Tuning a nanobody against EthD

The target is the ethyl tert-butyl ether degradation protein EthD from Hyphomicrobiales, possibly a single domain of it, and the binder is a nanobody of 116 residues. All structures and effects described here come from a predictive model rather than experiment, and real binding may differ.

Target sequence: MIVRTAFFEGVVRPGNEAAFESLLEDTLIPLWRQFPGAEDVSVLRPTVMDDGAPTYALVLATRYPDLATMDRALSSDIREATREPSNILKSLFDGRVFHVTFNGDDLLAKAG

Starting nanobody: QVQLQESGGGLVQAGGSLRLSCAASGNISSLQVMGWYRQAPGKEREFVAGILLDTTIYADSVKGRFTISRDNAKNTVYLQMNSLKPEDTAVYYCAALRRGSSPFYWGQGTQVTVSS

Residues are numbered sequentially along each chain, without an antibody numbering scheme. The nanobody sits mainly against two helical stretches of the target. On the first, CDR1's Gln32 hydrogen bonds to Ser22 and Thr27 and rests on Leu23, while CDR2's Leu52, Leu53 and Thr55 cover Ala18, Ala19 and Leu23. From CDR3, Arg99 forms a salt bridge with target Asp26, and the Gly100 backbone bonds to Asp26 and Thr27.

On the second stretch, the nanobody's Tyr37 and Phe104 meet Glu84, its Leu97 lies against Pro85, and its Ile57 against Leu92. Framework Lys63 sits near the like charge of target Arg13. Each mutant below is made from, and compared with, the best design so far, called the template.

Mutant 1. Ser101 to Thr, in CDR3, leaves predicted binding essentially unchanged. Serine has no steady contact with the target, and threonine, larger by a methyl group, only grazes target Leu31. The starting design remains the template.

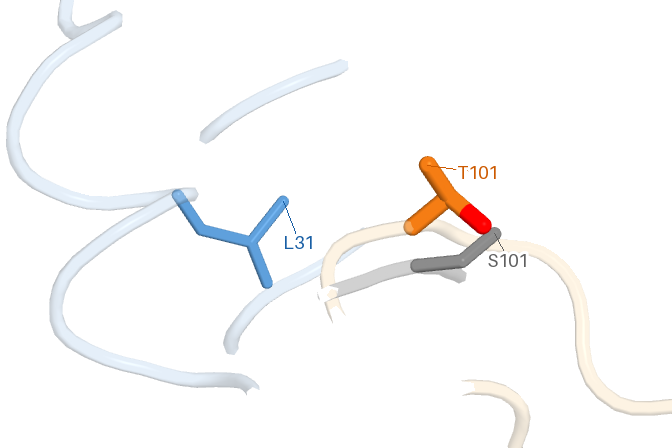
Ser101 to Thr near target Leu31, with the old side chain in gray, the new one in orange and target residues in blue, as in all the close-ups. Here and below, any dashes link polar atoms that lie close in one sampled model; the text follows the consensus of the predictions, so the two can differ.

Mutant 2. Leu52 to Ile, in CDR2, scores level with the template. Both isomers lie against target Ala19 and Leu23, so this nonpolar patch seems to accept either shape. The nanobody's Phe104 also picks up target Ile88, to no evident benefit, and Leu52 stays.

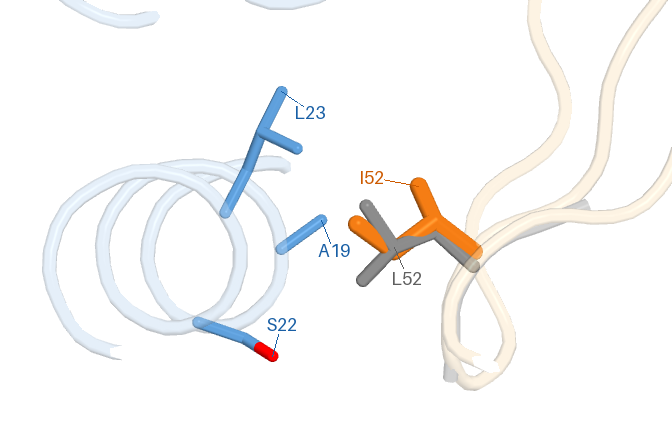
Leu52 to Ile beside target Ala19, Ser22 and Leu23.

Mutant 3. With Gln32 to Tyr, in CDR1, the calculation shows no real preference. Tyrosine gives up glutamine's hydrogen bonds to target Ser22 but keeps the one to Thr27, and lies across Ser22, Leu23 and Asp26. CDR3 adjusts: Leu97 trades target Pro85 for Thr27, Ser101 meets Pro30 and Leu31, and Gly100 loses its bond to Thr27. Gains and losses apparently cancel, and Gln32 is retained.

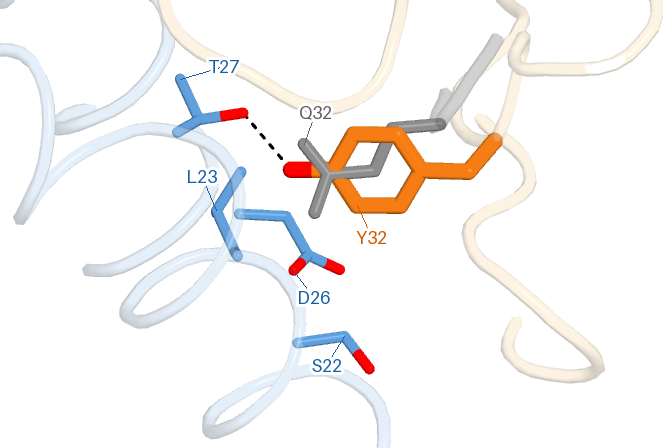
Gln32 to Tyr with target Ser22, Leu23, Asp26 and Thr27.

Mutant 4. Leu97 to Glu, in CDR3, greatly reduces predicted binding. Leucine rests on the nonpolar ring of target Pro85, whereas the glutamate mutant cannot be placed reliably on the target. Burying a charge here would mean stripping away its water, a likely reason for the drop. The template keeps leucine.

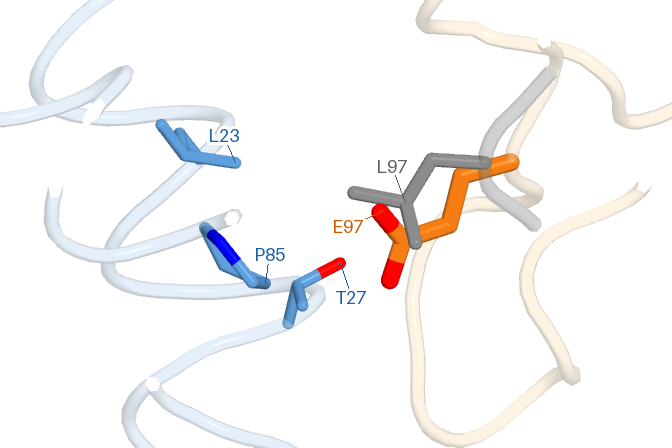
Leu97 to Glu, laid onto the template's pose, with target Leu23, Thr27 and Pro85.

Mutant 5. Gln32 to Ile is predicted to bind worse. The model no longer settles on a convincing arrangement of the complex. Unlike glutamine and tyrosine, isoleucine has no side-chain group that can bond to target Thr27, which may be what it lacks. The mutation is dropped.

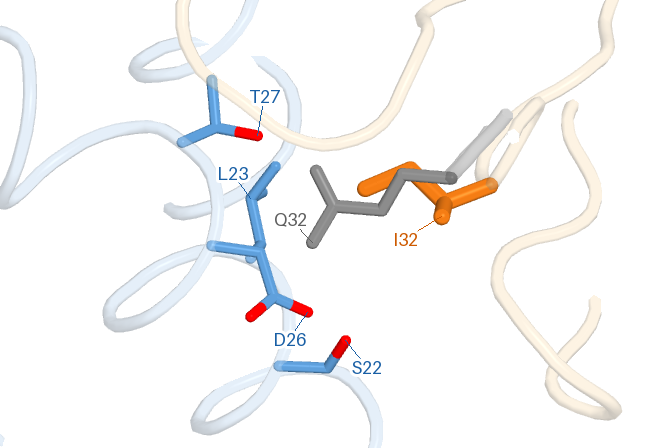
Gln32 to Ile near target Ser22, Leu23, Asp26 and Thr27.

Mutant 6. Leu97 to Met makes little difference to predicted binding. Methionine takes over leucine's contact with target Pro85. It is similarly sized and nonpolar, which probably makes it a workable substitute, but the template stays as it is.

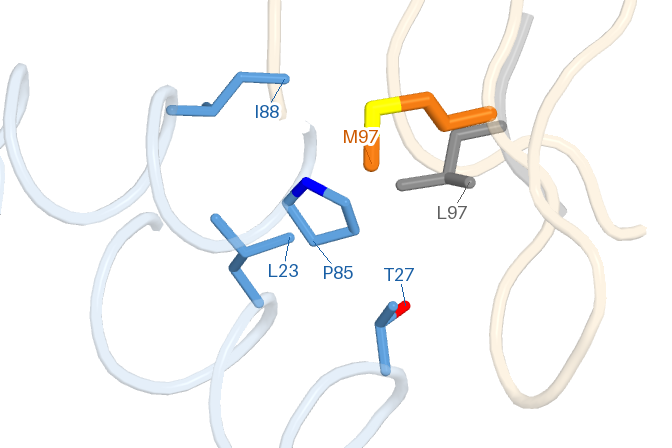
Leu97 to Met among target Leu23, Thr27, Pro85 and Ile88.

Mutant 7. Gly100 to Ser, in CDR3, is neither favored nor disfavored by the calculation. The backbone-to-backbone hydrogen bond with target Asp26 survives, and the new hydroxyl also bonds to that residue's backbone. The bond to target Thr27 disappears, while the nanobody's Leu97 gains a contact there. This looks like an even exchange, and glycine remains.

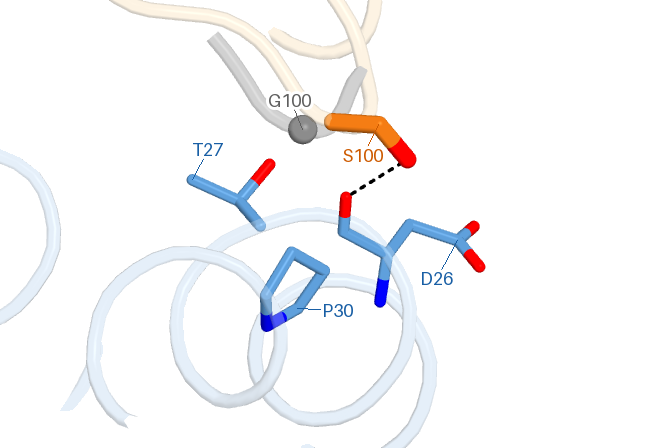
Gly100 to Ser alongside target Asp26, Thr27 and Pro30.

Mutant 8. Val33 to Phe, in CDR1, improves predicted binding. Valine only brushes target Leu23 and Ile88, while the larger ring sits firmly against Ile88, plausibly filling nonpolar space that was left open.

Neighboring nanobody residues adjust as well. Ile57 gains target Ser91, Leu97 gains Thr27, and Tyr37 shifts its hydrogen bond from the side chain of Glu84 to its backbone. Gln32 loses its contact with Leu23 and its bond to the Ser22 backbone. The Phe33 mutant becomes the template.

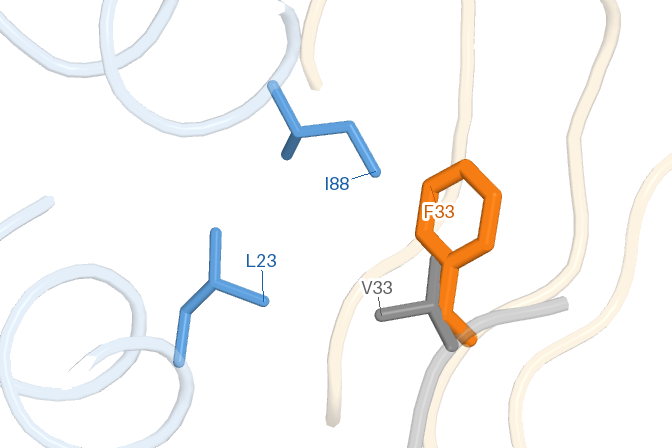
Val33 to Phe with target Leu23 and Ile88.

Mutant 9. Gln32 to Pro scores below the new template. Glutamine's hydrogen bonds to target Ser22 and Thr27 give way to no lasting contact, and the nanobody shifts. Its Tyr37 loses the bond to target Glu84, and its framework Phe47 comes off Ile88 and Ser91. Proline, like isoleucine, has no polar side chain, and it may also distort CDR1. Gln32 stays.

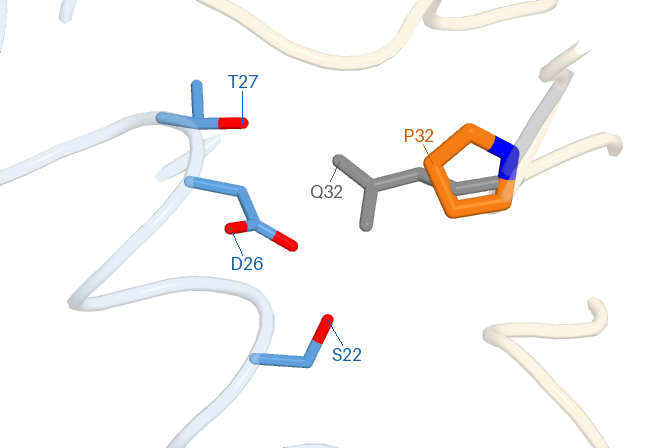
Gln32 to Pro near target Ser22, Asp26 and Thr27.

Mutant 10. Leu97 to Asn is strongly disfavored by the calculation. Leucine now lies against target Thr27, and with asparagine no dependable binding pose emerges. Asparagine is neutral and branches much like leucine, so the trouble at this position seems to extend beyond charge to polar groups generally. The mutation is discarded.

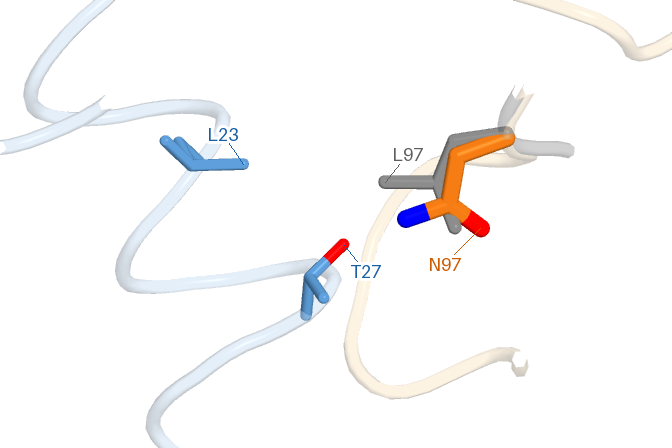
Leu97 to Asn, overlaid on the template's pose, with target Leu23 and Thr27.

Mutant 11. After Leu53 to Arg, in CDR2, predicted binding is about the same. In this template leucine merely skims target Ala18, Ala19 and Ser22. Arginine lies against Ser22, hydrogen bonds to it and forms a salt bridge with Asp26. Such bonds compete with water, which may explain why they bring no net gain. Leu53 is kept.

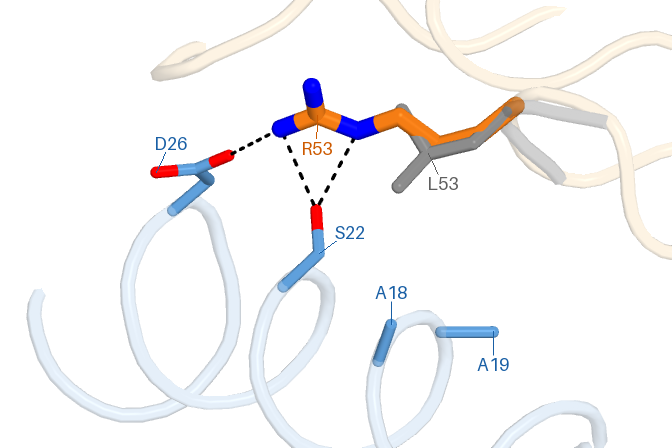
Leu53 to Arg with target Ala18, Ala19, Ser22 and Asp26.

Mutant 12. Ser101 to Gln scores on a par with the template. Either residue makes only glancing contact with target Asp26 and Thr27. Together with the threonine result, this suggests a peripheral position, and serine stays.

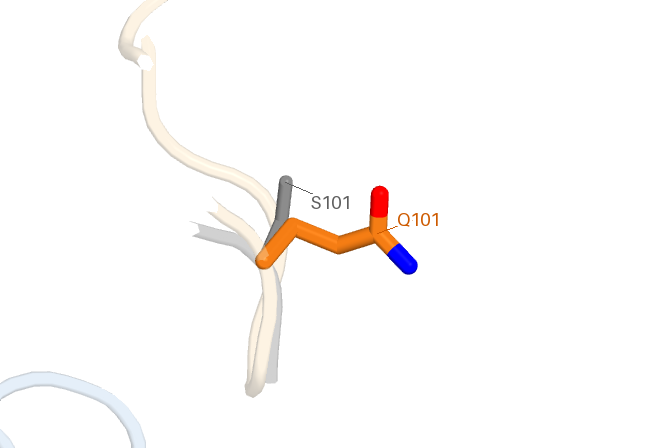
Ser101 to Gln, with no target residue close enough to be drawn.

Mutant 13. Leu97 to Val is predicted to bind far worse. In place of leucine's contact with target Thr27, the model returns an uncertain pose. Nonpolar character is evidently not enough: valine is shorter and branches next to the backbone, so it may fail to reach where leucine and methionine do. Leucine remains.

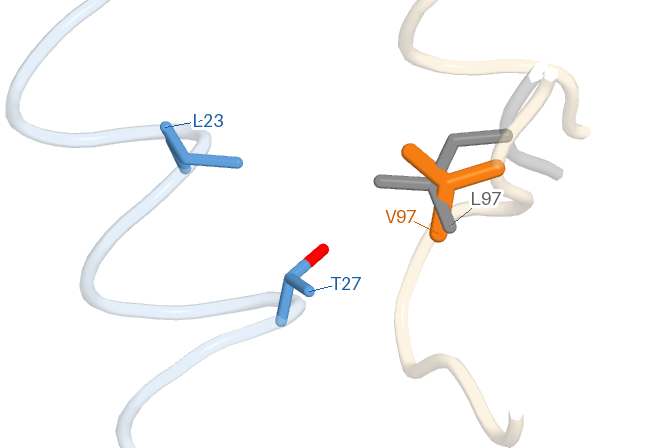
Leu97 to Val near target Leu23 and Thr27.

Mutant 14. For Leu52 to Lys, predicted binding falls sharply. Leucine covers target Ala19 and Leu23, but the lysine mutant finds no well-defined position. Those target side chains offer nothing to compensate a charge, which fits the earlier tolerance of isoleucine. The template is unchanged.

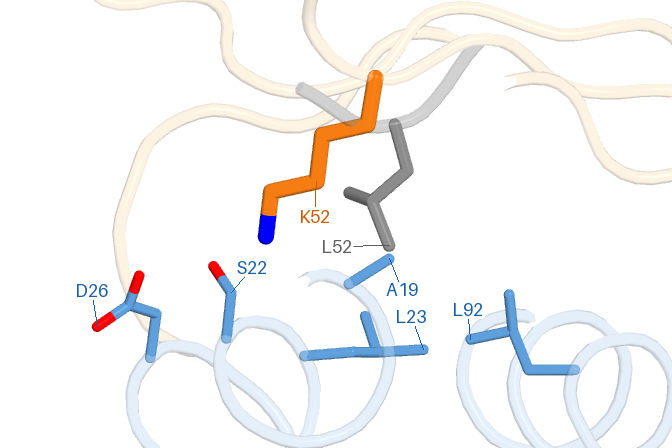
Leu52 to Lys, placed on the template's pose, with target Ala19, Ser22, Leu23, Asp26 and Leu92.

Mutant 15. Thr55 to Ile, in CDR2, reduces predicted binding. Both residues rest on target Ala19, so the contacts do not explain the difference. The lost hydroxyl or the added bulk could be responsible, and threonine is retained.

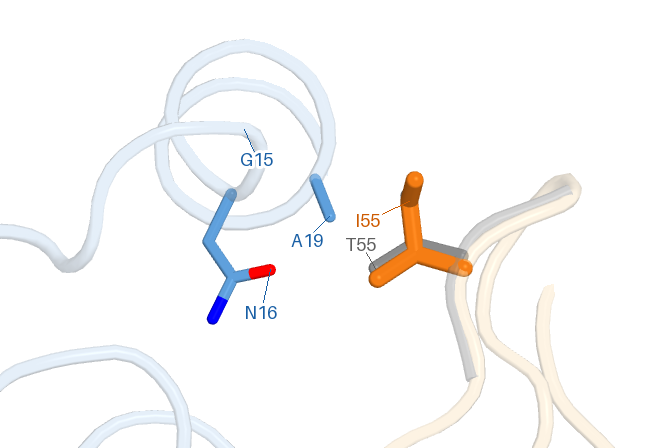
Thr55 to Ile beside target Gly15, Asn16 and Ala19.

Mutant 16. Leu97 to Trp scores below the template. Where leucine meets target Thr27, tryptophan spreads over Leu23, Glu84, Pro85 and Ile88, and the nanobody's Gln32 regains its bond to the Ser22 backbone. However, Tyr37 loses its bond to target Glu84, and both Phe47 and Ile57 leave Ser91. The large ring may make its own contacts at the expense of its neighbors' fit. Leu97 stays.

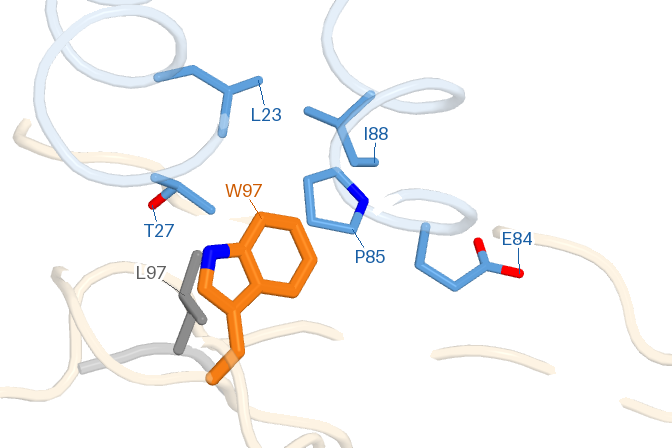
Leu97 to Trp among target Leu23, Thr27, Glu84, Pro85 and Ile88.

Mutant 17. Ser102 to Thr, in CDR3, has no clear effect on predicted binding. Each small side chain sits against target Leu31, so the extra methyl seems to fit without helping. The template keeps serine.

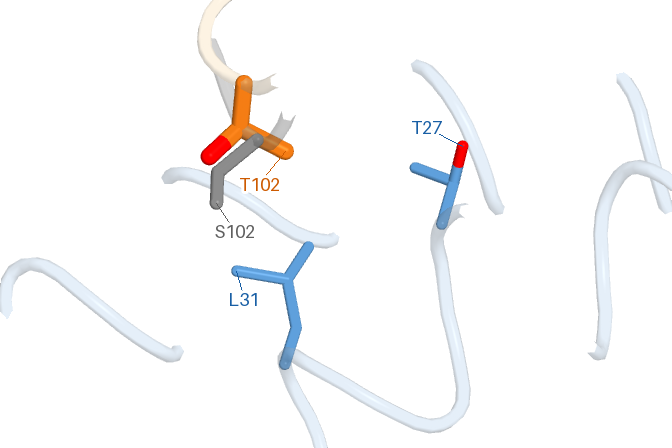
Ser102 to Thr with target Thr27 and Leu31.

Mutant 18. The calculation disfavors Ser102 to Glu. The contact with target Leu31 is lost, and although the nanobody's Gln32 recovers its bond to the Ser22 backbone, that does not compensate. A long, charged side chain probably suits this leucine less well than serine or threonine does. The mutation is not kept.

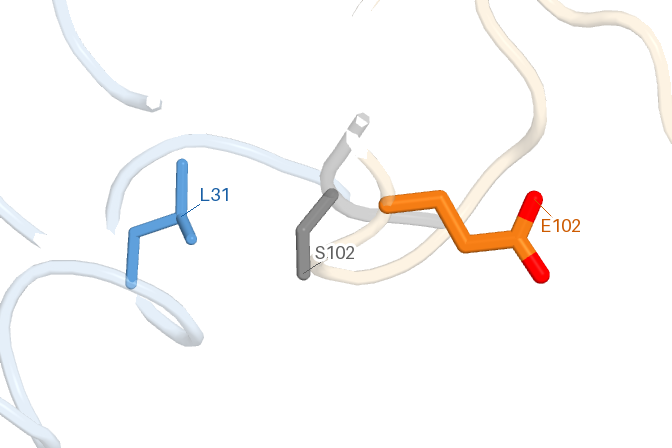
Ser102 to Glu near target Leu31.

Mutant 19. Ile57 to Val, in CDR2, is predicted to bind better. Valine touches target Ser91 and Leu92 just as isoleucine does, so the contacts leave the gain unexplained. Having one carbon fewer may allow a more comfortable fit. This mutant becomes the template.

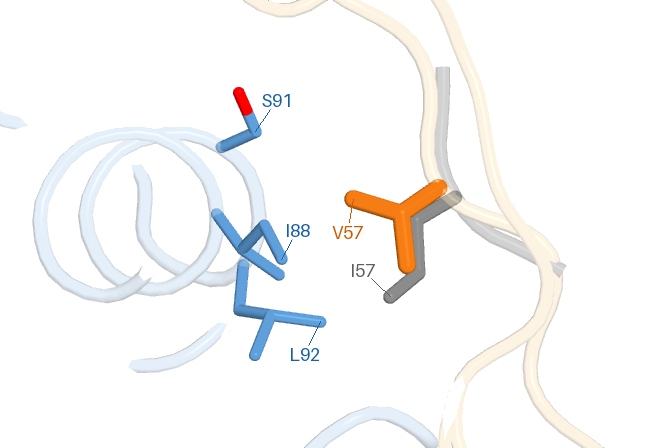
Ile57 to Val with target Ile88, Ser91 and Leu92.

The best design overall carries Val33 to Phe and Ile57 to Val. It is predicted to bind far better than the starting nanobody, although confidence in its modelled interface is only moderate.

Final nanobody: QVQLQESGGGLVQAGGSLRLSCAASGNISSLQFMGWYRQAPGKEREFVAGILLDTTVYADSVKGRFTISRDNAKNTVYLQMNSLKPEDTAVYYCAALRRGSSPFYWGQGTQVTVSS

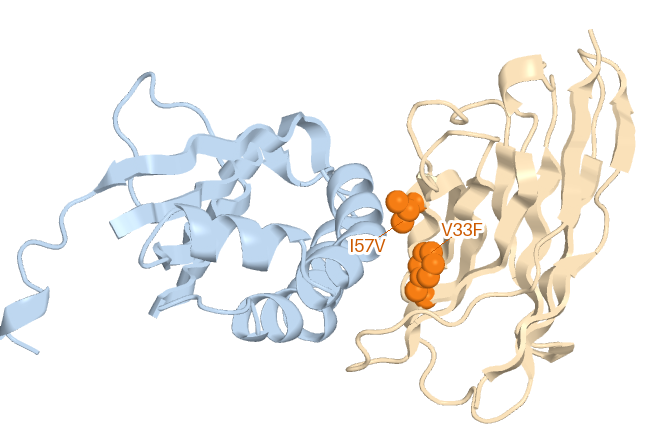
The whole final complex, with the target in pale blue, the nanobody in pale orange and the side chains that differ from the start as orange spheres.

For this target, the predictions favor well-sized nonpolar side chains against both helical stretches. They prefer phenylalanine at nanobody position 33, against target Ile88, and valine at 57, against Ser91 and Leu92. Position 52 suits leucine or isoleucine over Ala19 and Leu23, and position 97 suits leucine or methionine near Thr27 and Pro85.

Around these, the calculation favors a residue at 32 that can hydrogen bond to target Thr27, such as glutamine or tyrosine, along with threonine at 55 and serine or threonine at 102. Positions 53, 100 and 101 tolerate the substitutions tried.

Several unmutated nanobody residues also support the final model, though their individual value is untested. Tyr37, Phe47, Phe104 and Trp106 lie along the target's stretch from Glu84 to Ser91. Salt bridges link Arg99 to target Asp26, Arg45 to Glu84, and Asp60 to Arg13, which remains near the like-charged Lys63.

The predictions argue most strongly against lysine at 52 and against charged, polar or undersized residues at 97. They also disfavor tryptophan at 97, isoleucine or proline at 32, isoleucine at 55 and glutamate at 102.